Client: The target is the bacterial ribonuclease VapC: MRYLLDVNALVALGLKNHEFHDRVAHWLRAEQFPPVATCSITELGFIRVLAQASAYGLSIAEARTVLLRLKKSRVMEFSYIADDQDVTYLPAWVTSAKQTTDGHLAQLARRNDAVLATLDGGIRGAFVISLSK

The starting nanobody is: QVQLQESGGGLVQPGGSLRLSCAASGSTFGILEMGWYRQAPGKQRELVAAILNPEIINYADSVKGRFTISRDNAKNTVYLQMNSLKPEDTAVYYCTALSLRDEDIYWGQGTQVTVSS

Predicted structure:
Amino acid sequence: MRYLLDVNALVALGLKNHEFHDRVAHWLRAEQFPPVATCSITELGFIRVLAQASAYGLSIAEARTVLLRLKKSRVMEFSYIADDQDVTYLPAWVTSAKQTTDGHLAQLARRNDAVLATLDGGIRGAFVISLSK
Amino acid sequence: QVQLQESGGGLVQPGGSLRLSCAASGSTFGILEMGWYRQAPGKQRELVAAILNPEIINYADSVKGRFTISRDNAKNTVYLQMNSLKPEDTAVYYCTALSLRDEDIYWGQGTQVTVSS
């Protein structure tokens, strides 16, 4: 099973001091290091979140470097899913503005033989990474 | 949506202390960072302190050694202990929360801190 990592899962994986880092790393180890993927939306979200975290003090260039180092992991196999998906693929369960990106990513993953993996419960068609030990 | 509610501001004499609190409510799962900014009259809003966890904290140079930020994740609350207050610390203090889900920063309404004789 290949997983498209949502921004929250990608950030948790990429930052060793993140509150949920160990839980995401444990999940991946328990799944025997399945292939993982990013796409343009999740990569830009990663950079935007890290650059806004004042405690780190990272520039955009530094946040990009963090992401590129994560993608060159010796343990995790990363791939990139190109996004040519327009709004005709938006799932019917998307009924609020806040769900639009979730629905887009869930369908993009499905169309590319992957499942969207997230720490955020309630995303239809996504795999929710357990927060329990 | 994240809602932020500050408390603990007020009037204090130079050298005094105040403790600010800010509670987050609403969709609080995935708050990566909490922090405090301030804006004095006629000045730009500036960072005071930000915290992810006890090991990852950033302070403005002007407050280092006098202010301490802390966070209680169980209560979704951030605190700012302000000691050795100076007239230059007079400002509206704003609480912030960086949301992973929304990939953006939420702001509180602000609480006034006035340091005057």
């Amino acid at each position: 099973m290949r997983y498209l990592l949502d921004v929250n899962a990608l950030v948790a994986l990429g930052l060793k001091n993140h509150e949920f880092h160990d839980r995401v790393a444990h999940w991946l180890r328990a799944e025997q290091f399945p292939p993982v993927a990013t796409c343009s939306i999740t990569e830009l979200g990663f950079i935007r979140v890290l650059a806004q975290a004042s405690a780190y003090g990272l520039s955009i260039a530094e946040a990009r470097t963090v992401l590129l180092r994560l993608k060159k992991s010796r343990v995790m196999e990363f791939s990139y899913i190109a996004d040519d998906q327009d709004v005709t693929y938006l799932p019917a369960w998307v009924t609020s503005a806040k769900q639009t990106t979730d629905g887009h990513l869930a369908q993009l993953a499905r169309r590319n033989d992957a499942v969207l993996a997230t720490l955020d419960g309630g995303i239809r068609g996504a795999f929710v990474i357990s927060l329990s030990k | 949506q994240v809602q932020l509610q500050e408390s603990g501001g007020g009037l204090v004499q130079p050298g005094g202390s105040l403790r600010l609190s800010c509670a987050a409510s609403g969709s609080t799962f995935g708050i990566l960072e909490m922090g405090w900014y301030r804006q004095a009259p006629g000045k730009q809003r500036e960072l005071v302190a930000a915290i992810l966890n006890p090991e990852i904290i950033n302070y403005a140079d002007s407050v280092k050694g006098r202010f301490t930020i802390s966070r209680d994740n169980a209560k979704n609350t951030v605190y700012l202990q302000m000691n050795s207050l100076k007239p230059e610390d007079t400002a509206v203090y704003y609480c912030t929360a960086l949301s992973l889900r929304d990939e953006d920063i939420y702001w509180g309404q602000g609480t006034q801190v006035t340091v005057s004789s």

Consultant: All structures and binding outcomes here are computational predictions, and none has been measured.

Client: Numbering each chain sequentially, which way does the binder change Ala50→Gln shift predicted affinity?

Consultant: Sharply downward, so the starting design remains the incumbent. Ala50, in CDR2, rests against the target's Ser54 and Ala55. With glutamine, no reliable binding pose emerges, which suggests there is little room for a longer side chain.

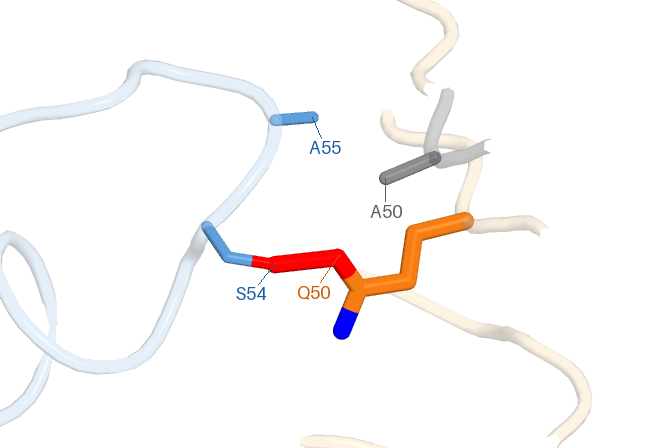
Ala50→Gln beside target Ser54 and Ala55, with the old side chain gray, the new one orange and target residues blue. Dashes in these pictures mark polar contacts in a single prediction; a bond that most other predictions lack is treated as absent in the text.

Client: May I ask whether Glu33→Ser with Asn53→Ser is bad news for binding?

Consultant: Yes, very bad news in the prediction. Glu33 in CDR1 hydrogen-bonds to the backbone of target Ser54 and Ala55, and Asn53 in CDR2 to that of target Asn17. Serines may be too short to do the same, but the mutant has no dependable pose, and neither change can be blamed alone.

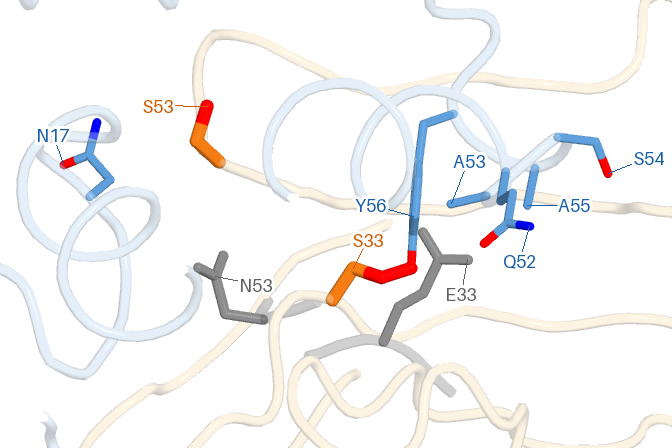
Glu33→Ser and Asn53→Ser, with target Asn17 and Gln52 through Tyr56.

Client: Frankly, is Glu33→Leu with Ile51→Leu bad news?

Consultant: Yes, predicted binding suffers badly, and the binder cannot be placed with confidence. Leucine cannot make Glu33's side-chain hydrogen bonds, while Ile51 in CDR2 only grazes target Ala55 but might support its own loop. Either change could be responsible.

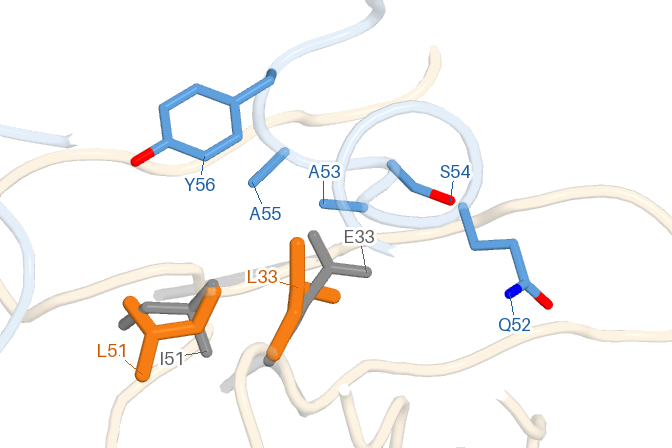
Glu33→Leu and Ile51→Leu laid onto the earlier design's pose, near target Gln52 through Tyr56.

Client: Predict how Arg101→Tyr shifts affinity.

Consultant: Downward; a large drop is expected, with no convincing pose. Arg101 in CDR3 forms salt bridges with the target's Asp102 and Asp120. Tyrosine is neutral, so this acidic patch probably misses its positive partner.

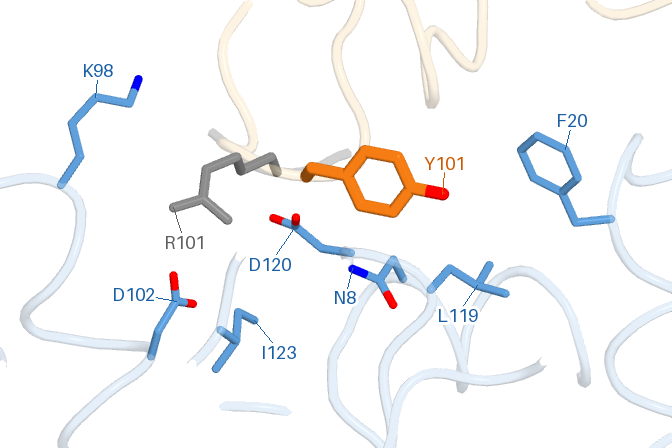
Arg101→Tyr among target residues including Lys98, Asp102 and Asp120.

Client: I would like to know whether Asn58→Tyr is bad news.

Consultant: No, neither good nor bad as modelled, so the incumbent stays. Tyrosine keeps this CDR2 position against target Ala55 but gives up the hydrogen bond to the backbone of target Ser54. Binder Tyr37 and Ala50 also lose their contacts with that loop. The ring's broader surface may compensate.

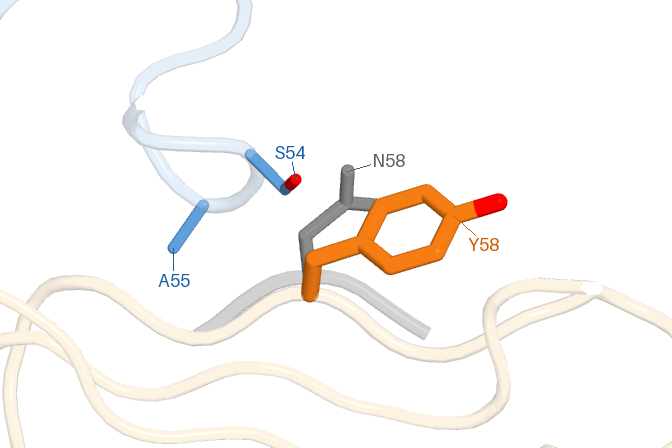
Asn58→Tyr next to target Ser54 and Ala55.

Client: Plainly, does Glu55→Ser hurt binding?

Consultant: No, good news: predicted binding rises, and this mutant becomes the incumbent. Glu55 in CDR2 just brushes target Asn17, and serine makes no lasting contact with the target, so the contacts do not explain the gain.

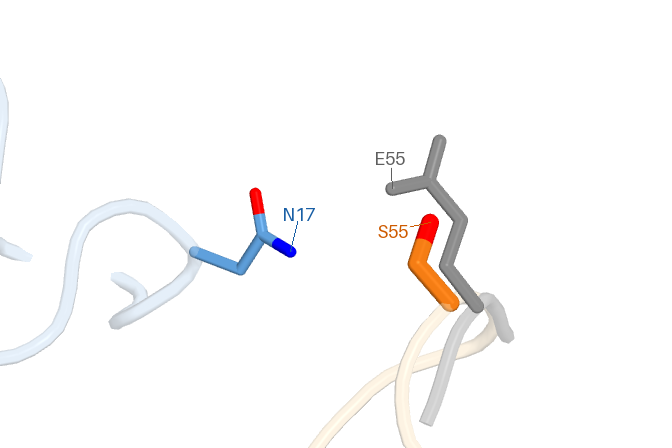
Glu55→Ser near target Asn17.

Client: In which direction do Gly30→Leu and Glu33→Met together move affinity?

Consultant: Strongly upward in the prediction, and both CDR1 changes join the incumbent. Gly30 has no stable contact, whereas leucine lies against target Phe20 and Leu119, taking over from binder Phe29. Met33 gives up glutamate's hydrogen bonds but packs along target Ala53, Ser54 and Ala55.

Elsewhere, binder Leu52 reaches target His18 and binder Leu100 reaches target Phe20, although binder Tyr37 loses its hydrogen bond and binder Glu103 nears the like-charged target Asp6. Better hydrophobic packing plausibly outweighs those costs, but the credit cannot be divided between the changes.

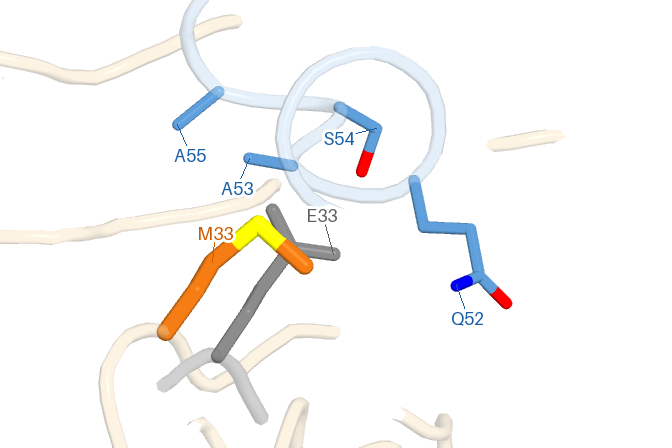
Glu33→Met with target Gln52, Ala53, Ser54 and Ala55.

Client: May I ask whether Leu30→Tyr is bad news?

Consultant: Yes, modelled binding weakens, so Leu30 stays. Tyrosine leaves target Phe20 and Leu119 for target Leu131, and binder Leu52 loses touch with target Ala55. The larger, flat ring seems unable to settle where leucine does.

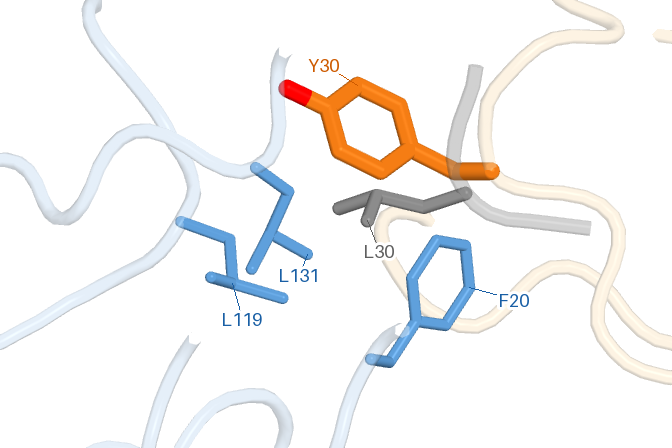
Leu30→Tyr with target Phe20, Leu119 and Leu131.

Client: Straight answer: is Leu100→Ile bad for binding?

Consultant: Yes, predicted binding suffers. Both side chains at this CDR3 position touch target Asn8, Val11 and Phe20, so the contacts alone give no reason. Branching nearer the backbone may fit this spot less comfortably.

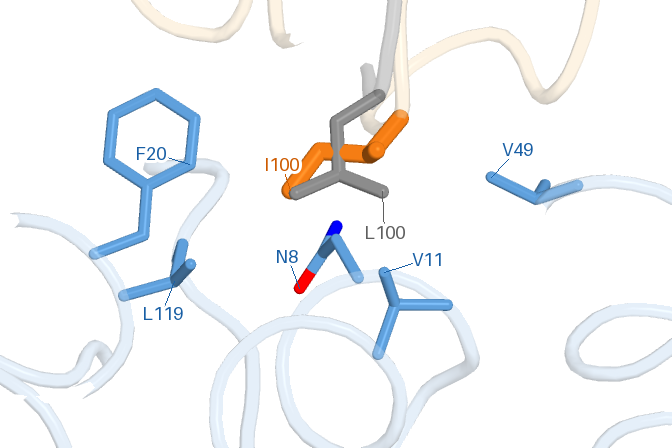
Leu100→Ile among target residues including Asn8, Val11 and Phe20.

Client: Predict which way Leu52→Ile takes affinity.

Consultant: Upward; affinity is expected to rise, and Ile52 enters the incumbent. This CDR2 residue meets target His18, Ala55 and Tyr56 before and after, while binder Glu103 loses a backbone hydrogen bond to target Arg48. That does not account for the gain, though isoleucine may fit more snugly. The same swap can evidently go either way at different sites.

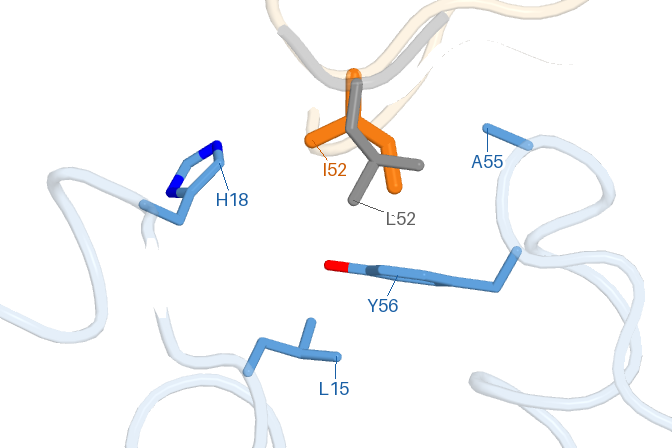
Leu52→Ile with target Leu15, His18, Ala55 and Tyr56.

Client: I would like to ask whether Ile56→Asn is bad news.

Consultant: No, computed binding is about the same, and the incumbent keeps Ile56. In CDR2, isoleucine leans on target Ala55 and Tyr56, while asparagine retains only Tyr56. Binder Ile52 loses target His18, but binder Glu103 regains its backbone hydrogen bond to target Arg48, perhaps balancing the losses.

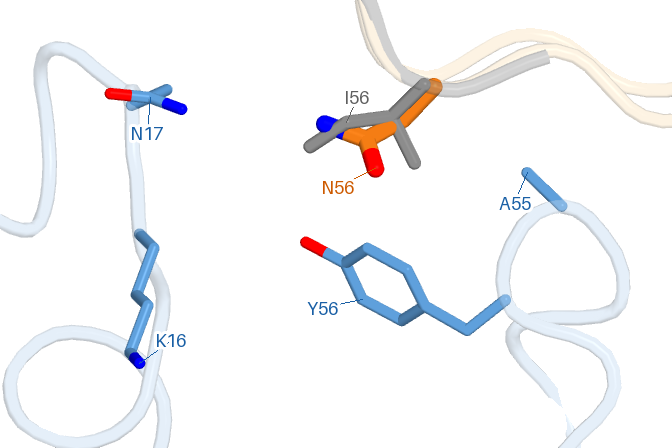
Ile56→Asn with target Lys16, Asn17, Ala55 and Tyr56.

Client: Honestly, is Asp104→Glu bad news?

Consultant: No, the prediction is neutral, and Asp104 stays. This CDR3 aspartate only skims target Gln52, and glutamate finds no steady partner. Binder Arg101 comes close to the similarly positive target Lys98, apparently at little cost.

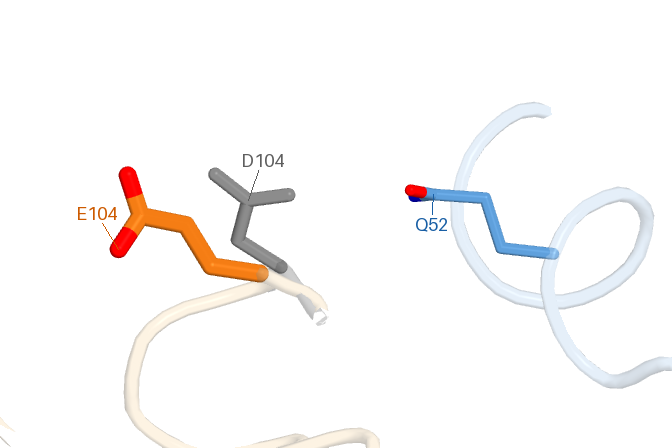
Asp104→Glu near target Gln52.

Client: Where does affinity go with Ser55→Asp and Ile56→Asn together?

Consultant: Downward, by prediction, so neither is kept. Ser55 scarcely reaches target Asn17, and aspartate holds no contact. Asn56 again keeps target Tyr56 without Ala55, and binder Leu47 and Ile52 lose target Ser54 and His18, respectively. Since Ile56→Asn alone is neutral, Asp55 is the likely cause, at least in this pairing. With the earlier gain from replacing Glu55, this suggests that an acid is unwelcome there.

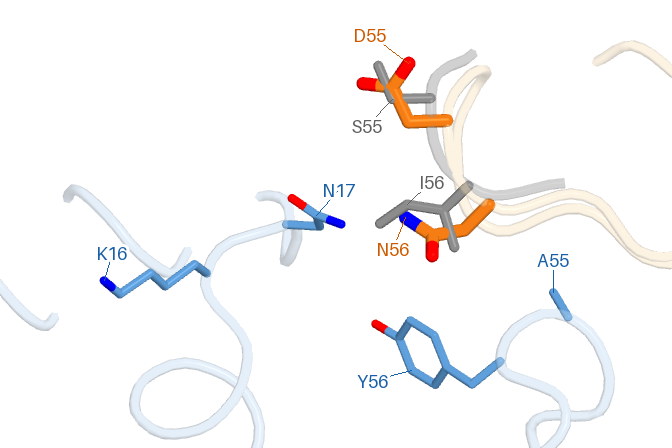
Ser55→Asp and Ile56→Asn with target Lys16, Asn17, Ala55 and Tyr56.

Client: Could you say whether Leu100→Met is bad news?

Consultant: Neither good nor bad for modelled binding, so the incumbent stands. Methionine preserves leucine's contacts with target Asn8, Val11 and Phe20, probably because its flexible nonpolar chain fills similar space. Binder Leu98 picks up target Val49, while binder Arg101 stops packing against target Asp120.

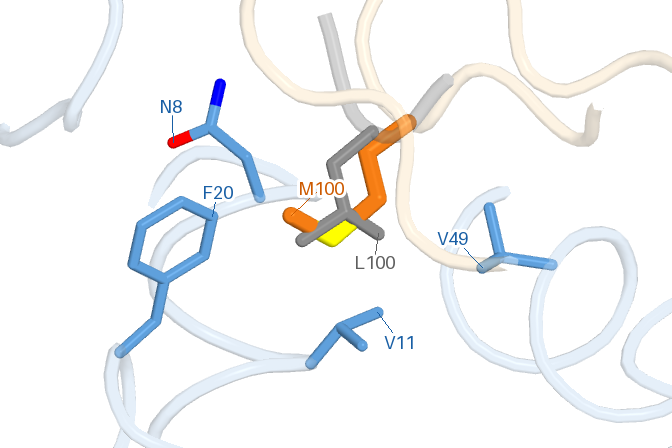
Leu100→Met with target Asn8, Val11, Phe20 and Val49.

Client: Bluntly, does Ala50→Phe hurt?

Consultant: Yes, predicted binding suffers severely. Alanine sits against target Ala55, and phenylalanine leaves no trustworthy pose. Polar glutamine and nonpolar phenylalanine fare alike, which points to size as the problem.

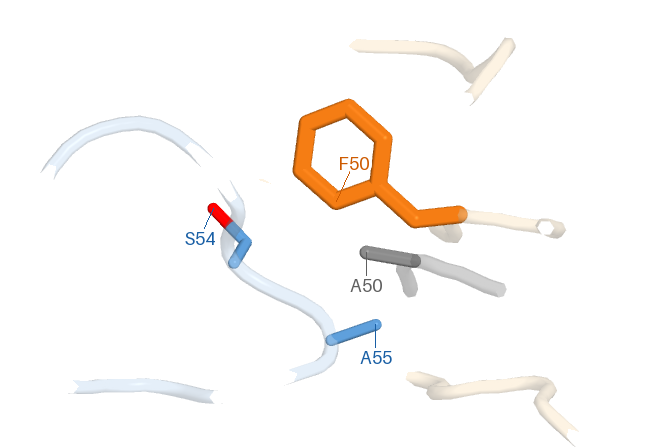
Ala50→Phe beside target Ser54 and Ala55.

Client: Predict the shift in affinity for Leu30→Glu with Asp104→Glu.

Consultant: Steeply downward, as computed. Glu30 gains a hydrogen bond to target Asn8, but abandons target Phe20 and Leu119 and puts negative charge near target Asp120. Binder Leu100 loses Phe20 too. Position 104 hardly meets target Gln52 either way, and its change is neutral alone, so Glu30 is the probable cause: an acid suits neither a hydrophobic patch nor an acidic neighbor.

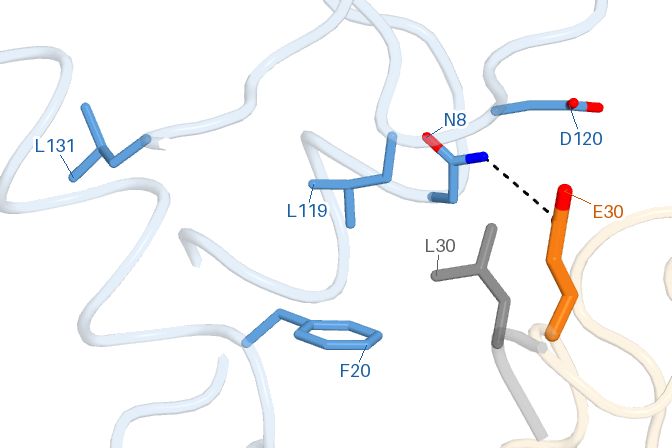
Leu30→Glu among target residues including Asn8, Phe20, Leu119 and Asp120.

Client: May I ask whether Leu100→Ala is bad news?

Consultant: Yes, weaker binding is expected. Alanine gives up target Asn8, Val11 and Phe20, making only glancing contact with target Val7 and Val49. Binder Leu32 and Ile52 also part from target His18. A methyl group is presumably too small for the space that leucine or methionine fills.

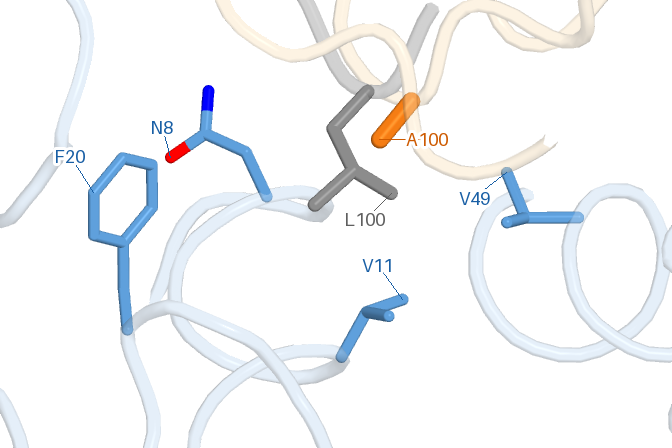
Leu100→Ala with target Asn8, Val11, Phe20 and Val49.

Client: Frankly, is Ile56→Ser bad for binding?

Consultant: Yes, predicted binding falls a long way. Serine keeps target Tyr56 but loses target Ala55. Binder Leu32 and Ile52 come away from target His18, and the binder's framework Leu47 from target Ser54. Asparagine is also polar and also loses Ala55, yet is tolerated, so serine's smaller size and the wider loosening may be what matter.

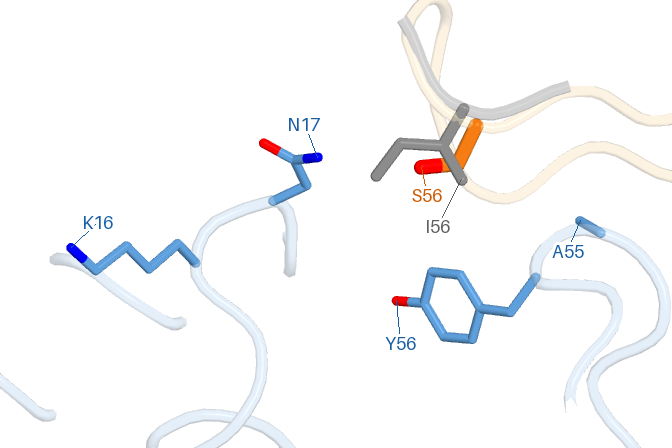
Ile56→Ser with target Lys16, Asn17, Ala55 and Tyr56.

Client: Which design comes out best overall?

Consultant: The incumbent carrying Gly30→Leu, Glu33→Met, Leu52→Ile and Glu55→Ser. Its interface is confidently modelled, and it is predicted to bind far better than the start.

Its sequence is: QVQLQESGGGLVQPGGSLRLSCAASGSTFLILMMGWYRQAPGKQRELVAAIINPSIINYADSVKGRFTISRDNAKNTVYLQMNSLKPEDTAVYYCTALSLRDEDIYWGQGTQVTVSS

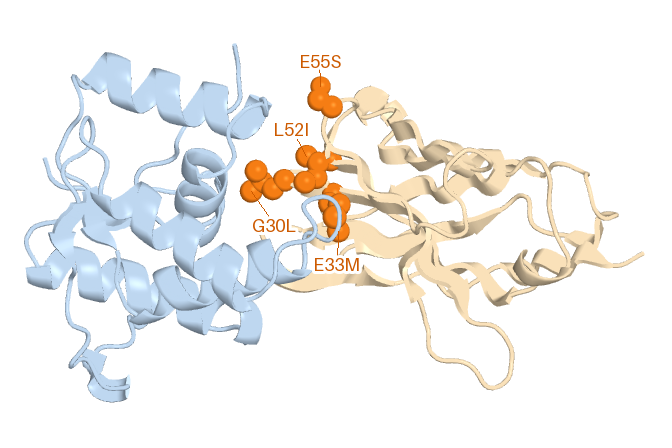
The whole final complex, with the target pale blue, the binder pale orange and the side chains that differ from the start as orange spheres.

Client: What does this target want from a binder?

Consultant: The predictions favor well-fitted nonpolar side chains in two areas. Around target Phe20, binder Leu30 also covers target Leu119, and binder Leu100 covers target Asn8 and Val11. Methionine serves about as well at 100. Along the target loop from Ala53 to Tyr56, they favor a small Ala50, Ile52, and isoleucine or the similarly sized asparagine at 56. Met33 packs there too, though its gain appears only together with Leu30.

Polar contacts frame that packing. Binder Arg101 supplies a positive charge for target Asp120. Binder Glu103 pairs with target Arg48, though no mutant probes it. Binder Asn53 and Asn58 hydrogen-bond to the target backbone, with tyrosine tolerated at 58.

On the binder, the predictions argue against bulk at 50, tyrosine or glutamate at 30, an acid at 55, serine at 56, alanine or isoleucine at 100, and trading Arg101 for tyrosine.